User: I have a nanobody and a target protein, each numbered sequentially along the chain shown.
The target is the hydrogenase maturation factor HypA, a bacterial protein: MHEVGITRSIIEIAERSARDQGASKILSVTVEIGALSGVMAEAVEFCFEACSCGTFLEGATLIIEQIAGRGRCRECGTEAAIDTFTFACPACGEFALDRLQGDELRIREMEID
The starting binder is this nanobody: QVQLQESGGGLVQAGGSLRLSCAASGSLSGYSEMGWYRQAPGKEREFVATITDDGSTNYADSVKGRFTISRDNAKNTVYLQMNSLKPEDTAVYYCAVPYYVDDEPGIELIYWGQGTQVTVSS

The two are predicted to dock like this:
């Protein structure tokens, strides 16, 4: 399952960052996951405890902030909420939506000991 | 490592203006996205605005029409022009830069500045 791979990558990046700061333990990590990213927040949450065992994140709190999709139409300028099935501008009908947000897969911050 | 230096905060009367700057430096060349967040006392840090290297902008609803984000790509500097300031705009303003640390699966780490205080008096 690719969320397991993503969860392991988050942990590895967080450990590297903490180690570079001279720490060996992470107390919490806050991750942004966009609604349009293709990553299921619940799957990452489900995997986290098992994936973090034996790492700097063992026993750490995982905080996931889900970021809603938003788009702007190049033709009419309307900004609207969008999901993975939104292809046309809800105001003018043109296939001209640019994504403003919703693609995030980011470690926003971490608390180290 | 990325280093971010904010400036331009201060005390201003309601209706006034301020211009914030954030210079990004370090071993990294160019940034695809730079942005501003803010945190009022007792509240969570919230999104204000972002700008991509090609000039696309995104704003929080609470600041649209009043704030303008811009960037100077040659200097890796982002600016926030804040007009028609209100007391509810009072917060510490943070510069933020997401940076890719793995190209598969494209996970980013957000780097933050130290913050600059903006206080809007009534």
């Amino acid at each position: 399952m690719h969320e397991v791979g993503i969860t392991r990558s988050i942990i590895e990046i967080a450990e590297r960052s903490a180690r570079d700061q001279g720490a060996s333990k992470i107390l919490s990590v806050t991750v942004e996951i966009g609604a349009l990213s293709g990553v299921m927040a619940e799957a990452v949450e489900f995997c986290f405890e098992a994936c973090s065992c034996g790492t700097f994140l063992e026993g750490a709190t995982l905080i996931i902030e889900q970021i809603a999709g938003r788009g702007r139409c190049r033709e009419c300028g309307t900004e609207a909420a969008i999901d993975t099935f939104t292809f046309a501008c809800p105001a003018c009908g043109e296939f001209a939506l640019d994504r403003l947000q919703g693609d995030e897969l980011r470690i926003r911050e971490m608390e180290i000991d | 490592q990325v280093q971010l230096q904010e400036s331009g905060g201060g005390l201003v009367q309601a209706g006034g203006s301020l211009r914030l700057s954030c210079a990004a430096s370090g071993s990294l060349s160019g940034y695809s996205e730079m942005g501003w967040y803010r945190q009022a006392p007792g509240k969570e840090r919230e999104f204000v605005a972002t700008i991509t290297d090609d000039g696309s902008t995104n704003y929080a609803d609470s600041v649209k029409g009043r704030f303008t984000i811009s960037r100077d790509n040659a200097k890796n500097t982002v600016y926030l022009q804040m007009n028609s300031l209100k007391p509810e705009d009072t917060a510490v303003y943070y510069c933020a830069v997401p940076y890719y640390v793995d190209d598969e699966p494209g996970i980013e780490l957000i780097y933050w500045g130290q913050g600059t205080q903006v206080t809007v008096s009534s």
Where does the binder sit?

Advisor: It covers two neighboring parts of HypA: a helical face running from target His2 to Asp20, and strands that include target Arg72, Glu79 and the stretches Asp98 to Gln101 and Leu105 to Met110. Both the complexes and the verdicts on binding are predictions from computer models of the two proteins together, not measurements.

In the starting model, the third binding loop (CDR3) does most of the work. Binder Ile107 lies against target Ser9, Ile10, Ile13 and Leu105, and binder Val101 and Asp102 also touch Ile13. Binder Pro105 meets target Ile6. Binder Glu108 pairs its charge with target Arg106 and hydrogen-bonds, backbone to backbone, with target Leu105 and Ile107. Binder Leu109 and Ile110 continue along that strand. From CDR1, binder Glu33 also forms a salt bridge with Arg106. In CDR2, the backbone of binder Thr57 bonds to target Arg72, while binder Asn58 touches target Leu100 and hydrogen-bonds with Gln101.

User: The first candidate carries p.Val101Leu and p.Ile107Lys, both in CDR3. What happens?

Advisor: It is far less likely to bind, by the model, so the starting design remains the running best. Val101 rested on target Ile13, and Ile107 sat among Ser9, Ile10, Ile13 and Leu105. With both changed, the model finds no placement it trusts. Lysine probably suits this spot poorly because it brings a charge to a largely greasy patch, though the two mutations were not separated.

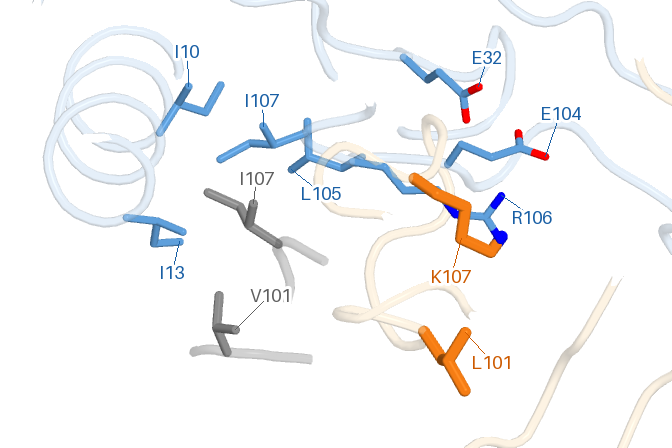
p.Ile107Lys and p.Val101Leu laid onto the earlier design's pose, old side chains gray, new ones orange, and target residues such as Ile10, Ile13 and Leu105 blue. Only one of the repeated predictions is pictured each time, with dashes for its possible hydrogen bonds; the discussion ignores those that don't recur across predictions.

User: Now p.Ile107Met with p.Glu108Val, again on the starting design?

Advisor: This pair is expected to hurt binding badly, and it is dropped. Methionine keeps position 107 greasy, but valine at 108 cannot form the salt bridge that Glu108 makes with target Arg106. The predicted complex loses its definition. Losing that charge is a plausible cause, but the swap at 107 may contribute too.

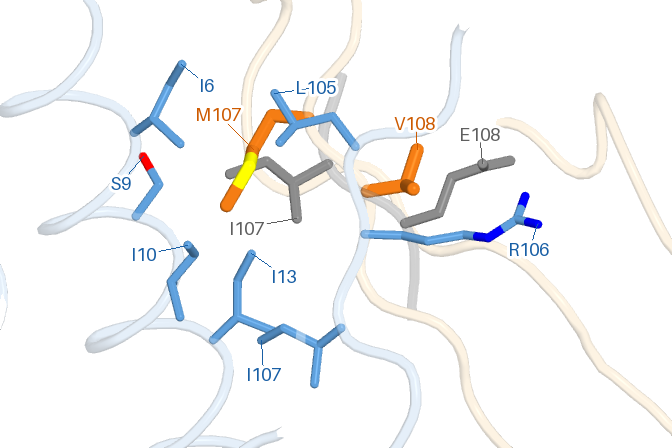
p.Ile107Met and p.Glu108Val beside target Ile10, Ile13, Leu105 and Arg106.

User: What about p.Glu33Trp in CDR1 together with p.Ile107Asn in CDR3?

Advisor: The candidate is expected to be a much weaker binder, and the starting design stays in place. Glu33 was paired with target Arg106, a partnership uncharged tryptophan cannot replace. Asparagine is polar where Ile107 met mostly greasy target side chains. Either mismatch could matter; the model gives no dependable pose from which to choose between them.

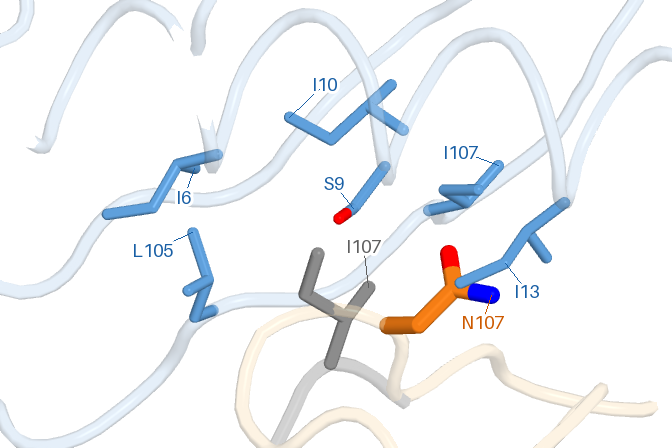
p.Ile107Asn laid onto the earlier design's pose, near target Ser9, Ile10, Ile13 and Leu105.

User: Next, p.Thr57Arg in CDR2 and p.Ile107Pro in CDR3?

Advisor: By the model, this one is far less likely to bind and is not carried forward. Thr57 reached target Arg72 through its backbone, while Ile107 covered the patch around Ile10 and Ile13. Neither contact can be relied on in the new prediction. One likely problem is arginine's positive charge near positively charged Arg72, but proline at 107 arrives at the same time.

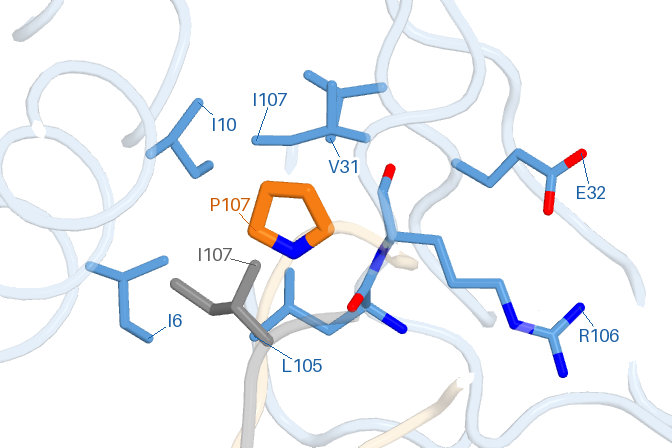
p.Ile107Pro laid onto the earlier design's pose, with target Ile6, Ile10, Leu105 and Ile107 shown.

User: Then a triple: p.Asn58Leu, p.Val101Leu and p.Ile110Gln?

Advisor: Together they are expected to hurt a great deal, so the running best is unchanged. Asn58 touched target Leu100 and hydrogen-bonded with Gln101; Ile110 lay on target Arg106 and Arg108 and shared a backbone bond with Ile107. The candidate has no trustworthy arrangement on the target. Leucine's inability to hydrogen-bond through its side chain may be part of the reason, but three mutations are entangled here.

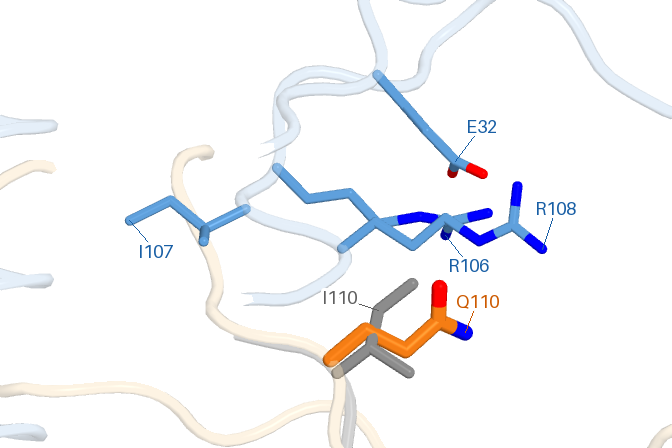
p.Ile110Gln with target Glu32, Arg106, Ile107 and Arg108.

User: How does p.Asn58Phe with p.Glu108Met do?

Advisor: Much worse than the running best, which therefore stands: the pair is expected to be a far weaker binder. Asn58 gives up a polar side chain beside target Gln101, and Glu108 gives up the negative charge facing target Arg106. The binding pose becomes uncertain. Both substitutions put greasy groups where polar ones had partners, which is a reasonable suspicion but not proof against either alone.

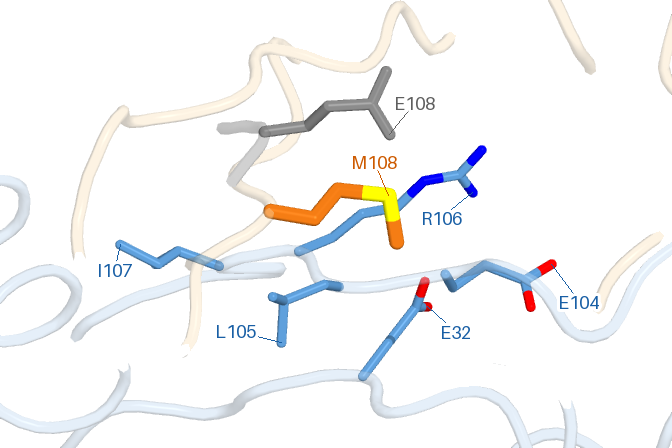
p.Glu108Met laid onto the earlier design's pose, near target Leu105, Arg106 and Ile107.

User: And p.Val101Gln plus p.Pro105Tyr, both in CDR3?

Advisor: This candidate is far more likely to bind, by the model, and both mutations are carried forward in a new running best. Gln101 still touches target Ile13, as Val101 did. Position 105 changes more: proline met only target Ile6, whereas tyrosine reaches His2, Gly5, Ile6 and Ser9. The larger aromatic side chain probably helps by covering more of the helix, although the pair was tested together.

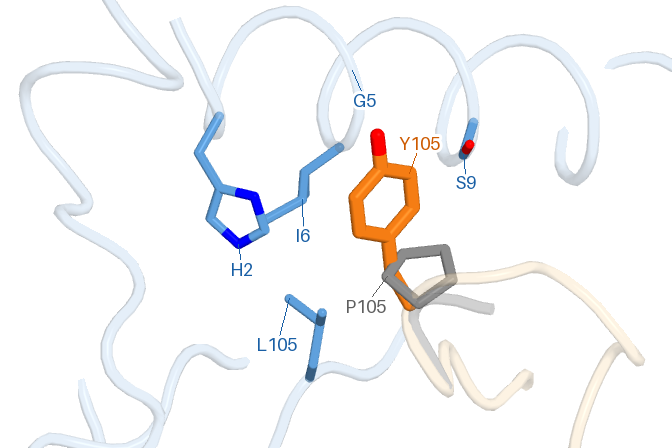
p.Pro105Tyr with target His2, Gly5, Ile6, Ser9 and Leu105.

User: On that new design, what do p.Asn58Arg and p.Tyr105Asn do?

Advisor: They are expected to hurt severely, and neither is kept. Tyr105 had four helix residues within reach, and Asn58 had target Leu100 and Gln101. The model cannot place the altered binder with confidence. Asparagine is much smaller than tyrosine and has no ring, so it likely covers less of the helix; the arginine at 58 could also be to blame.

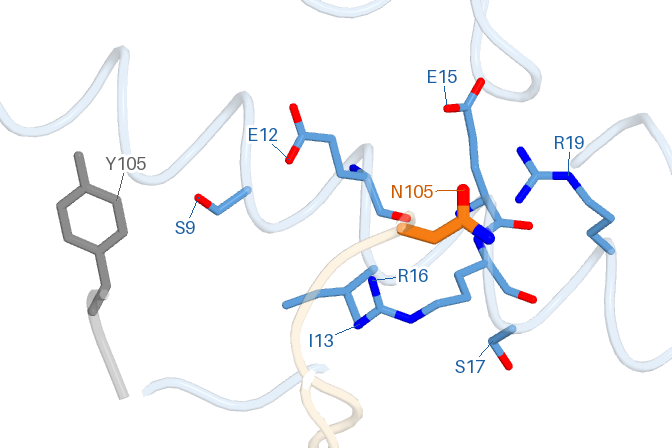
p.Tyr105Asn laid onto the earlier design's pose, with target Ser9, Ile13, Arg16 and Ser17 among the residues shown.

User: Now p.Tyr105Arg, p.Leu109Phe and p.Ile110Phe?

Advisor: The triple is expected to be a far weaker binder, leaving the running best as it was. It replaces Tyr105 on the helix, Leu109 against target Ile107, and Ile110 against target Arg106 and Arg108. No reliable interface survives. Two bulky rings side by side may simply be too large for this strand, but the arginine prevents a clean reading.

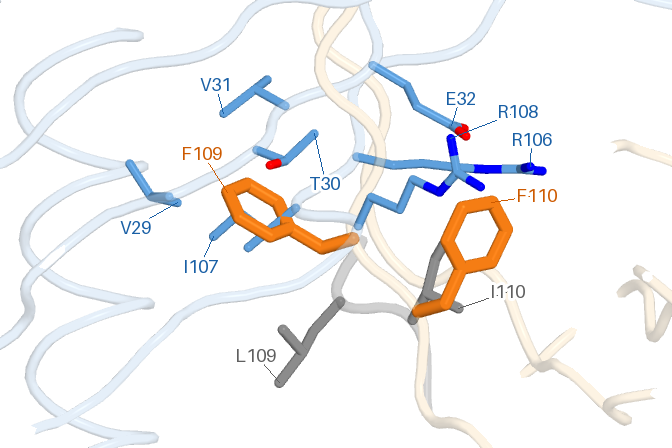
p.Leu109Phe and p.Ile110Phe laid onto the earlier design's pose, near target Arg106, Ile107 and Arg108.

User: What about p.Asp103Glu, p.Leu109Ile and p.Ile110Glu?

Advisor: Binding is far less likely, by the model, and the candidate is set aside. Asp103 had no steady target contact in this design, while Leu109 touched target Ile107 and Ile110 lay on Arg106 and Arg108. Glutamate might have been attractive beside two arginines, yet the pose is lost. The contacts do not show why, or which mutation is responsible.

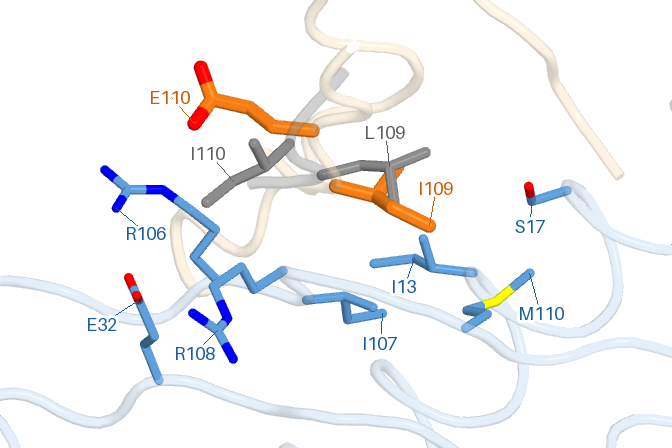
p.Ile110Glu and p.Leu109Ile with target Arg106, Ile107 and Arg108.

User: Next, p.Ser56Ile in CDR2 with p.Pro98Ala and p.Glu104Arg in CDR3?

Advisor: This combination is expected to help, and all three mutations join the running best. Ser56 had no steady contact; Ile56 now rests against target Asp98. Ala98 keeps the touch on target Arg106 that Pro98 had, and position 104 has no steady contact before or after. The larger side chain at 56 supplies the visible gain, though that does not prove it drives the improvement.

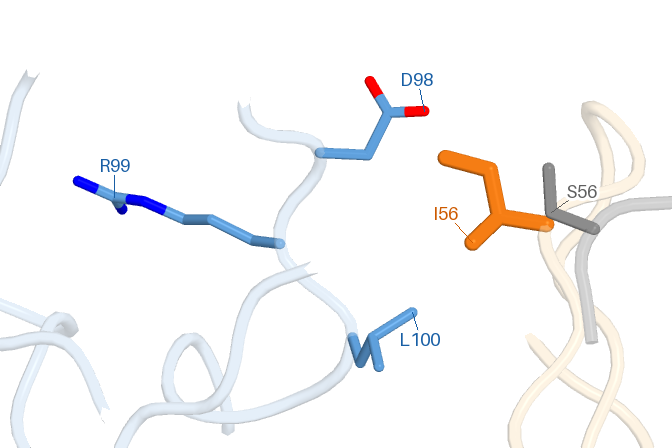
p.Ser56Ile with target Asp98, Arg99 and Leu100.

User: From there, p.Ile56Val, p.Asn58Asp and p.Ile107Thr?

Advisor: Expected to hurt, and by a wide margin; the running best holds. Ile56 touched target Asp98, Asn58 met Leu100 and Gln101, and Ile107 lay against Ser9, Ile13 and Leu105. The model no longer commits to a binding pose. Threonine is smaller and more polar than isoleucine, which probably weakens the greasy contact at 107, but the other two changes could contribute.

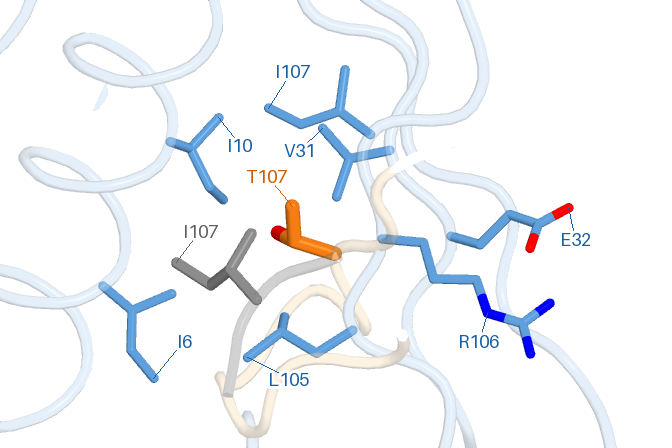
p.Ile107Thr laid onto the earlier design's pose, near target Ile6, Ile10, Leu105 and Ile107.

User: And p.Gln101Leu, p.Glu108His and p.Leu109Trp?

Advisor: This is a much weaker binder in prediction, and none of it is kept. Gln101 touched target Ile13, Glu108 paired with target Arg106, and Leu109 touched target Ile107. Their interface can no longer be modelled confidently. Histidine lacks glutamate's negative charge, so it is an unlikely substitute opposite an arginine; large tryptophan next door is another possible cause.

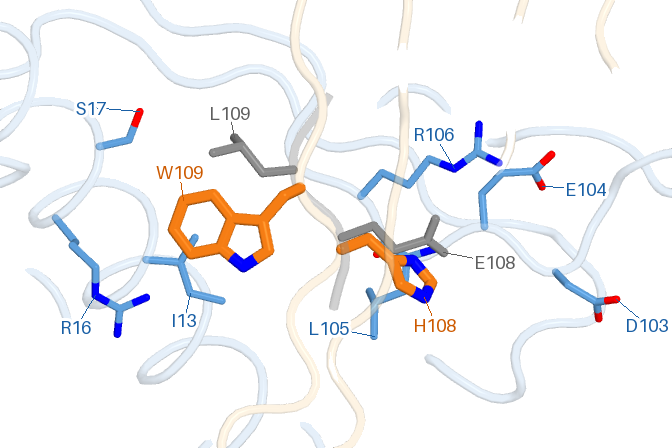
p.Leu109Trp and p.Glu108His laid onto the earlier design's pose, with target Ile13, Leu105 and Arg106 among the residues shown.

User: How about p.Ile56Arg, p.Thr57Ile and p.Asp103Glu?

Advisor: The candidate is less likely to bind, by the model, though the drop is smaller than a collapse, and the running best stays. This time the pose is readable. Arg56 loses target Asp98 but hydrogen-bonds through its side chain to the backbone of target Arg99. Position 57 loses its backbone bond and is left with only a marginal touch on Arg72. Glu103 loses the contact Asp103 had with target Ile13, and Asn58 no longer touches Leu100. One new bond probably does not repay those losses.

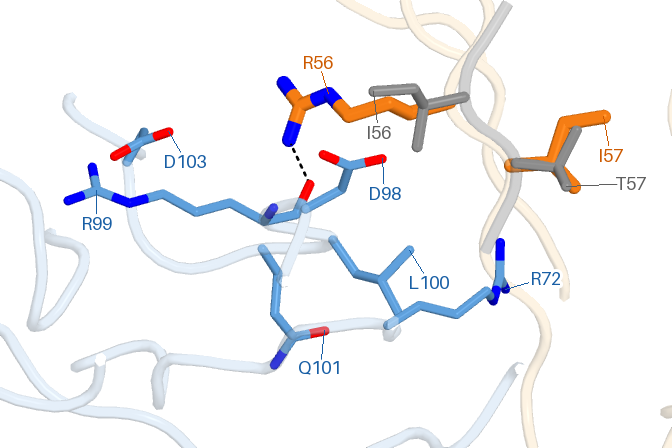
p.Ile56Arg and p.Thr57Ile with target Arg72, Asp98, Arg99 and Leu100.

User: Now p.Thr57Trp, p.Gln101Pro and p.Ile110Gln?

Advisor: It is expected to be a far weaker binder and goes no further. Surprisingly, Gln110 keeps every contact listed for Ile110, and Pro101 still touches target Ile13. The damage shows elsewhere: Trp57 loses the backbone bond to target Arg72, Glu33 its salt bridge with Arg106, Ile56 its contact with Asp98, and Asn58 its touch on Leu100. Tryptophan's bulk may disturb CDR2, but the mutations were not tested apart.

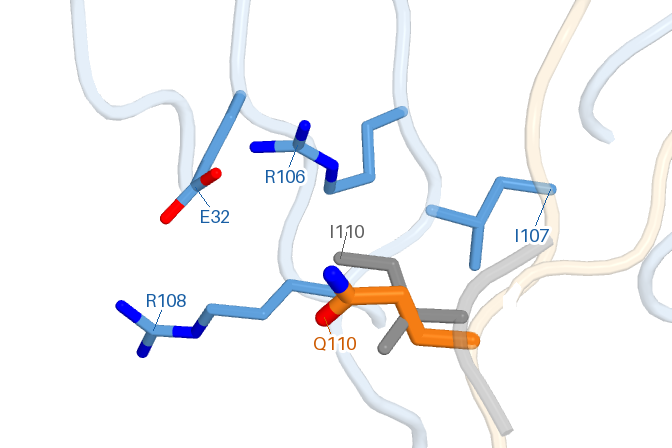
p.Ile110Gln with target Glu32, Arg106, Ile107 and Arg108.

User: What do p.Tyr31Phe in CDR1 and p.Thr57Ile in CDR2 do?

Advisor: The pair is more likely to bind, by the model, and both mutations enter the running best. Position 31 has no steady target contact either way. Ile57 preserves the backbone bond to target Arg72, which fits with that bond not needing threonine's side chain. Binder Gln1 also gains a hydrogen bond to target Asp20. The contacts do not explain how these mutations would produce that gain.

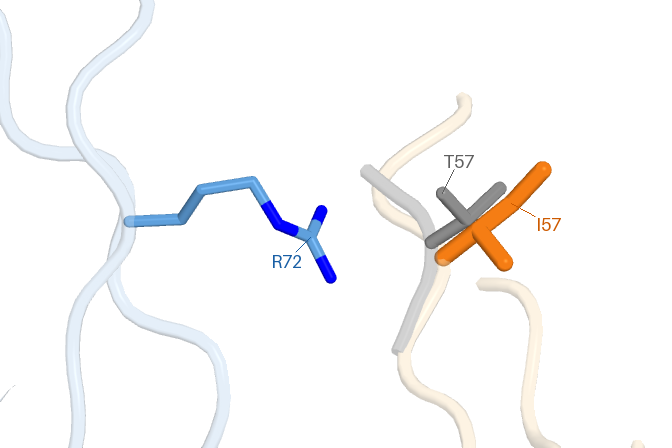
p.Thr57Ile beside target Arg72.

User: And p.Tyr105Phe with p.Ile110Leu?

Advisor: They are expected to hurt badly, so both are rejected. Tyr105 covered target His2, Gly5, Ile6 and Ser9; Ile110 lay on Arg106 and Arg108. Both replacements are conservative, yet the model loses a confident pose. Phenylalanine lacks only tyrosine's hydroxyl, for which no hydrogen bond was seen, so the contacts leave this result unexplained.

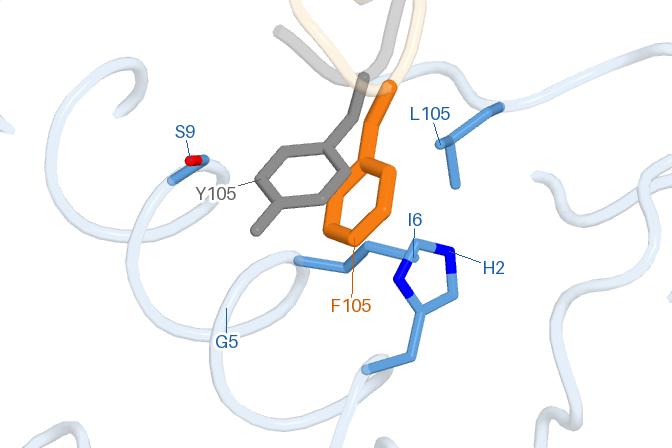
p.Tyr105Phe laid onto the earlier design's pose, with target His2, Gly5, Ile6, Ser9 and Leu105.

User: Which design comes out best overall?

Advisor: The one with p.Tyr31Phe and p.Thr57Ile added. Relative to the start it also carries p.Ser56Ile, p.Pro98Ala, p.Val101Gln, p.Glu104Arg and p.Pro105Tyr, and it is far more likely to bind, by the model.
The best design's sequence: QVQLQESGGGLVQAGGSLRLSCAASGSLSGFSEMGWYRQAPGKEREFVATITDDGIINYADSVKGRFTISRDNAKNTVYLQMNSLKPEDTAVYYCAVAYYQDDRYGIELIYWGQGTQVTVSS

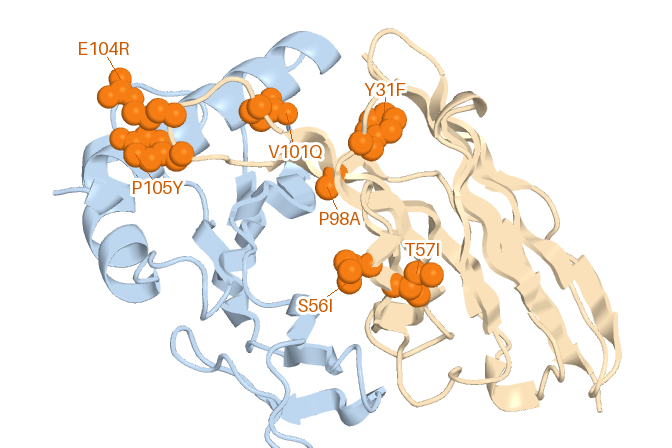
The whole final complex, target pale blue and binder pale orange, with side chains that differ from the start as orange spheres.

User: So what does this target want from a binder?

Advisor: The predictions favor a CDR3 that matches both halves of the site. Against the helical face, keep isoleucine at 107: lysine, methionine, asparagine, proline and threonine all came with large predicted losses, always alongside other mutations. Tyrosine at 105 is the favored helix-covering group; asparagine, arginine and phenylalanine fared badly in their combinations. Position 101 accepts glutamine beside target Ile13, while candidates with leucine or proline there did poorly.

Along the strand, favor a negative charge at 108 opposite target Arg106, supported by Glu33. Valine, methionine and histidine at 108 all appeared in failing candidates, as did tryptophan at 33. Keep leucine at 109 and isoleucine at 110, since none of their tested replacements was carried forward. The evidence at 110 is less clear, because glutamine once kept the same contacts.

In CDR2, asparagine at 58 suits target Leu100 and Gln101 better than any replacement tried, and isoleucine at 56 can reach Asp98. At 57, what seems to matter is the backbone bond to Arg72: isoleucine appears in one better candidate that keeps it and one worse candidate that loses it. Avoid arginine or tryptophan there.

Most of these mutations were tested in groups, so treat each lesson as a predicted preference rather than a proven rule.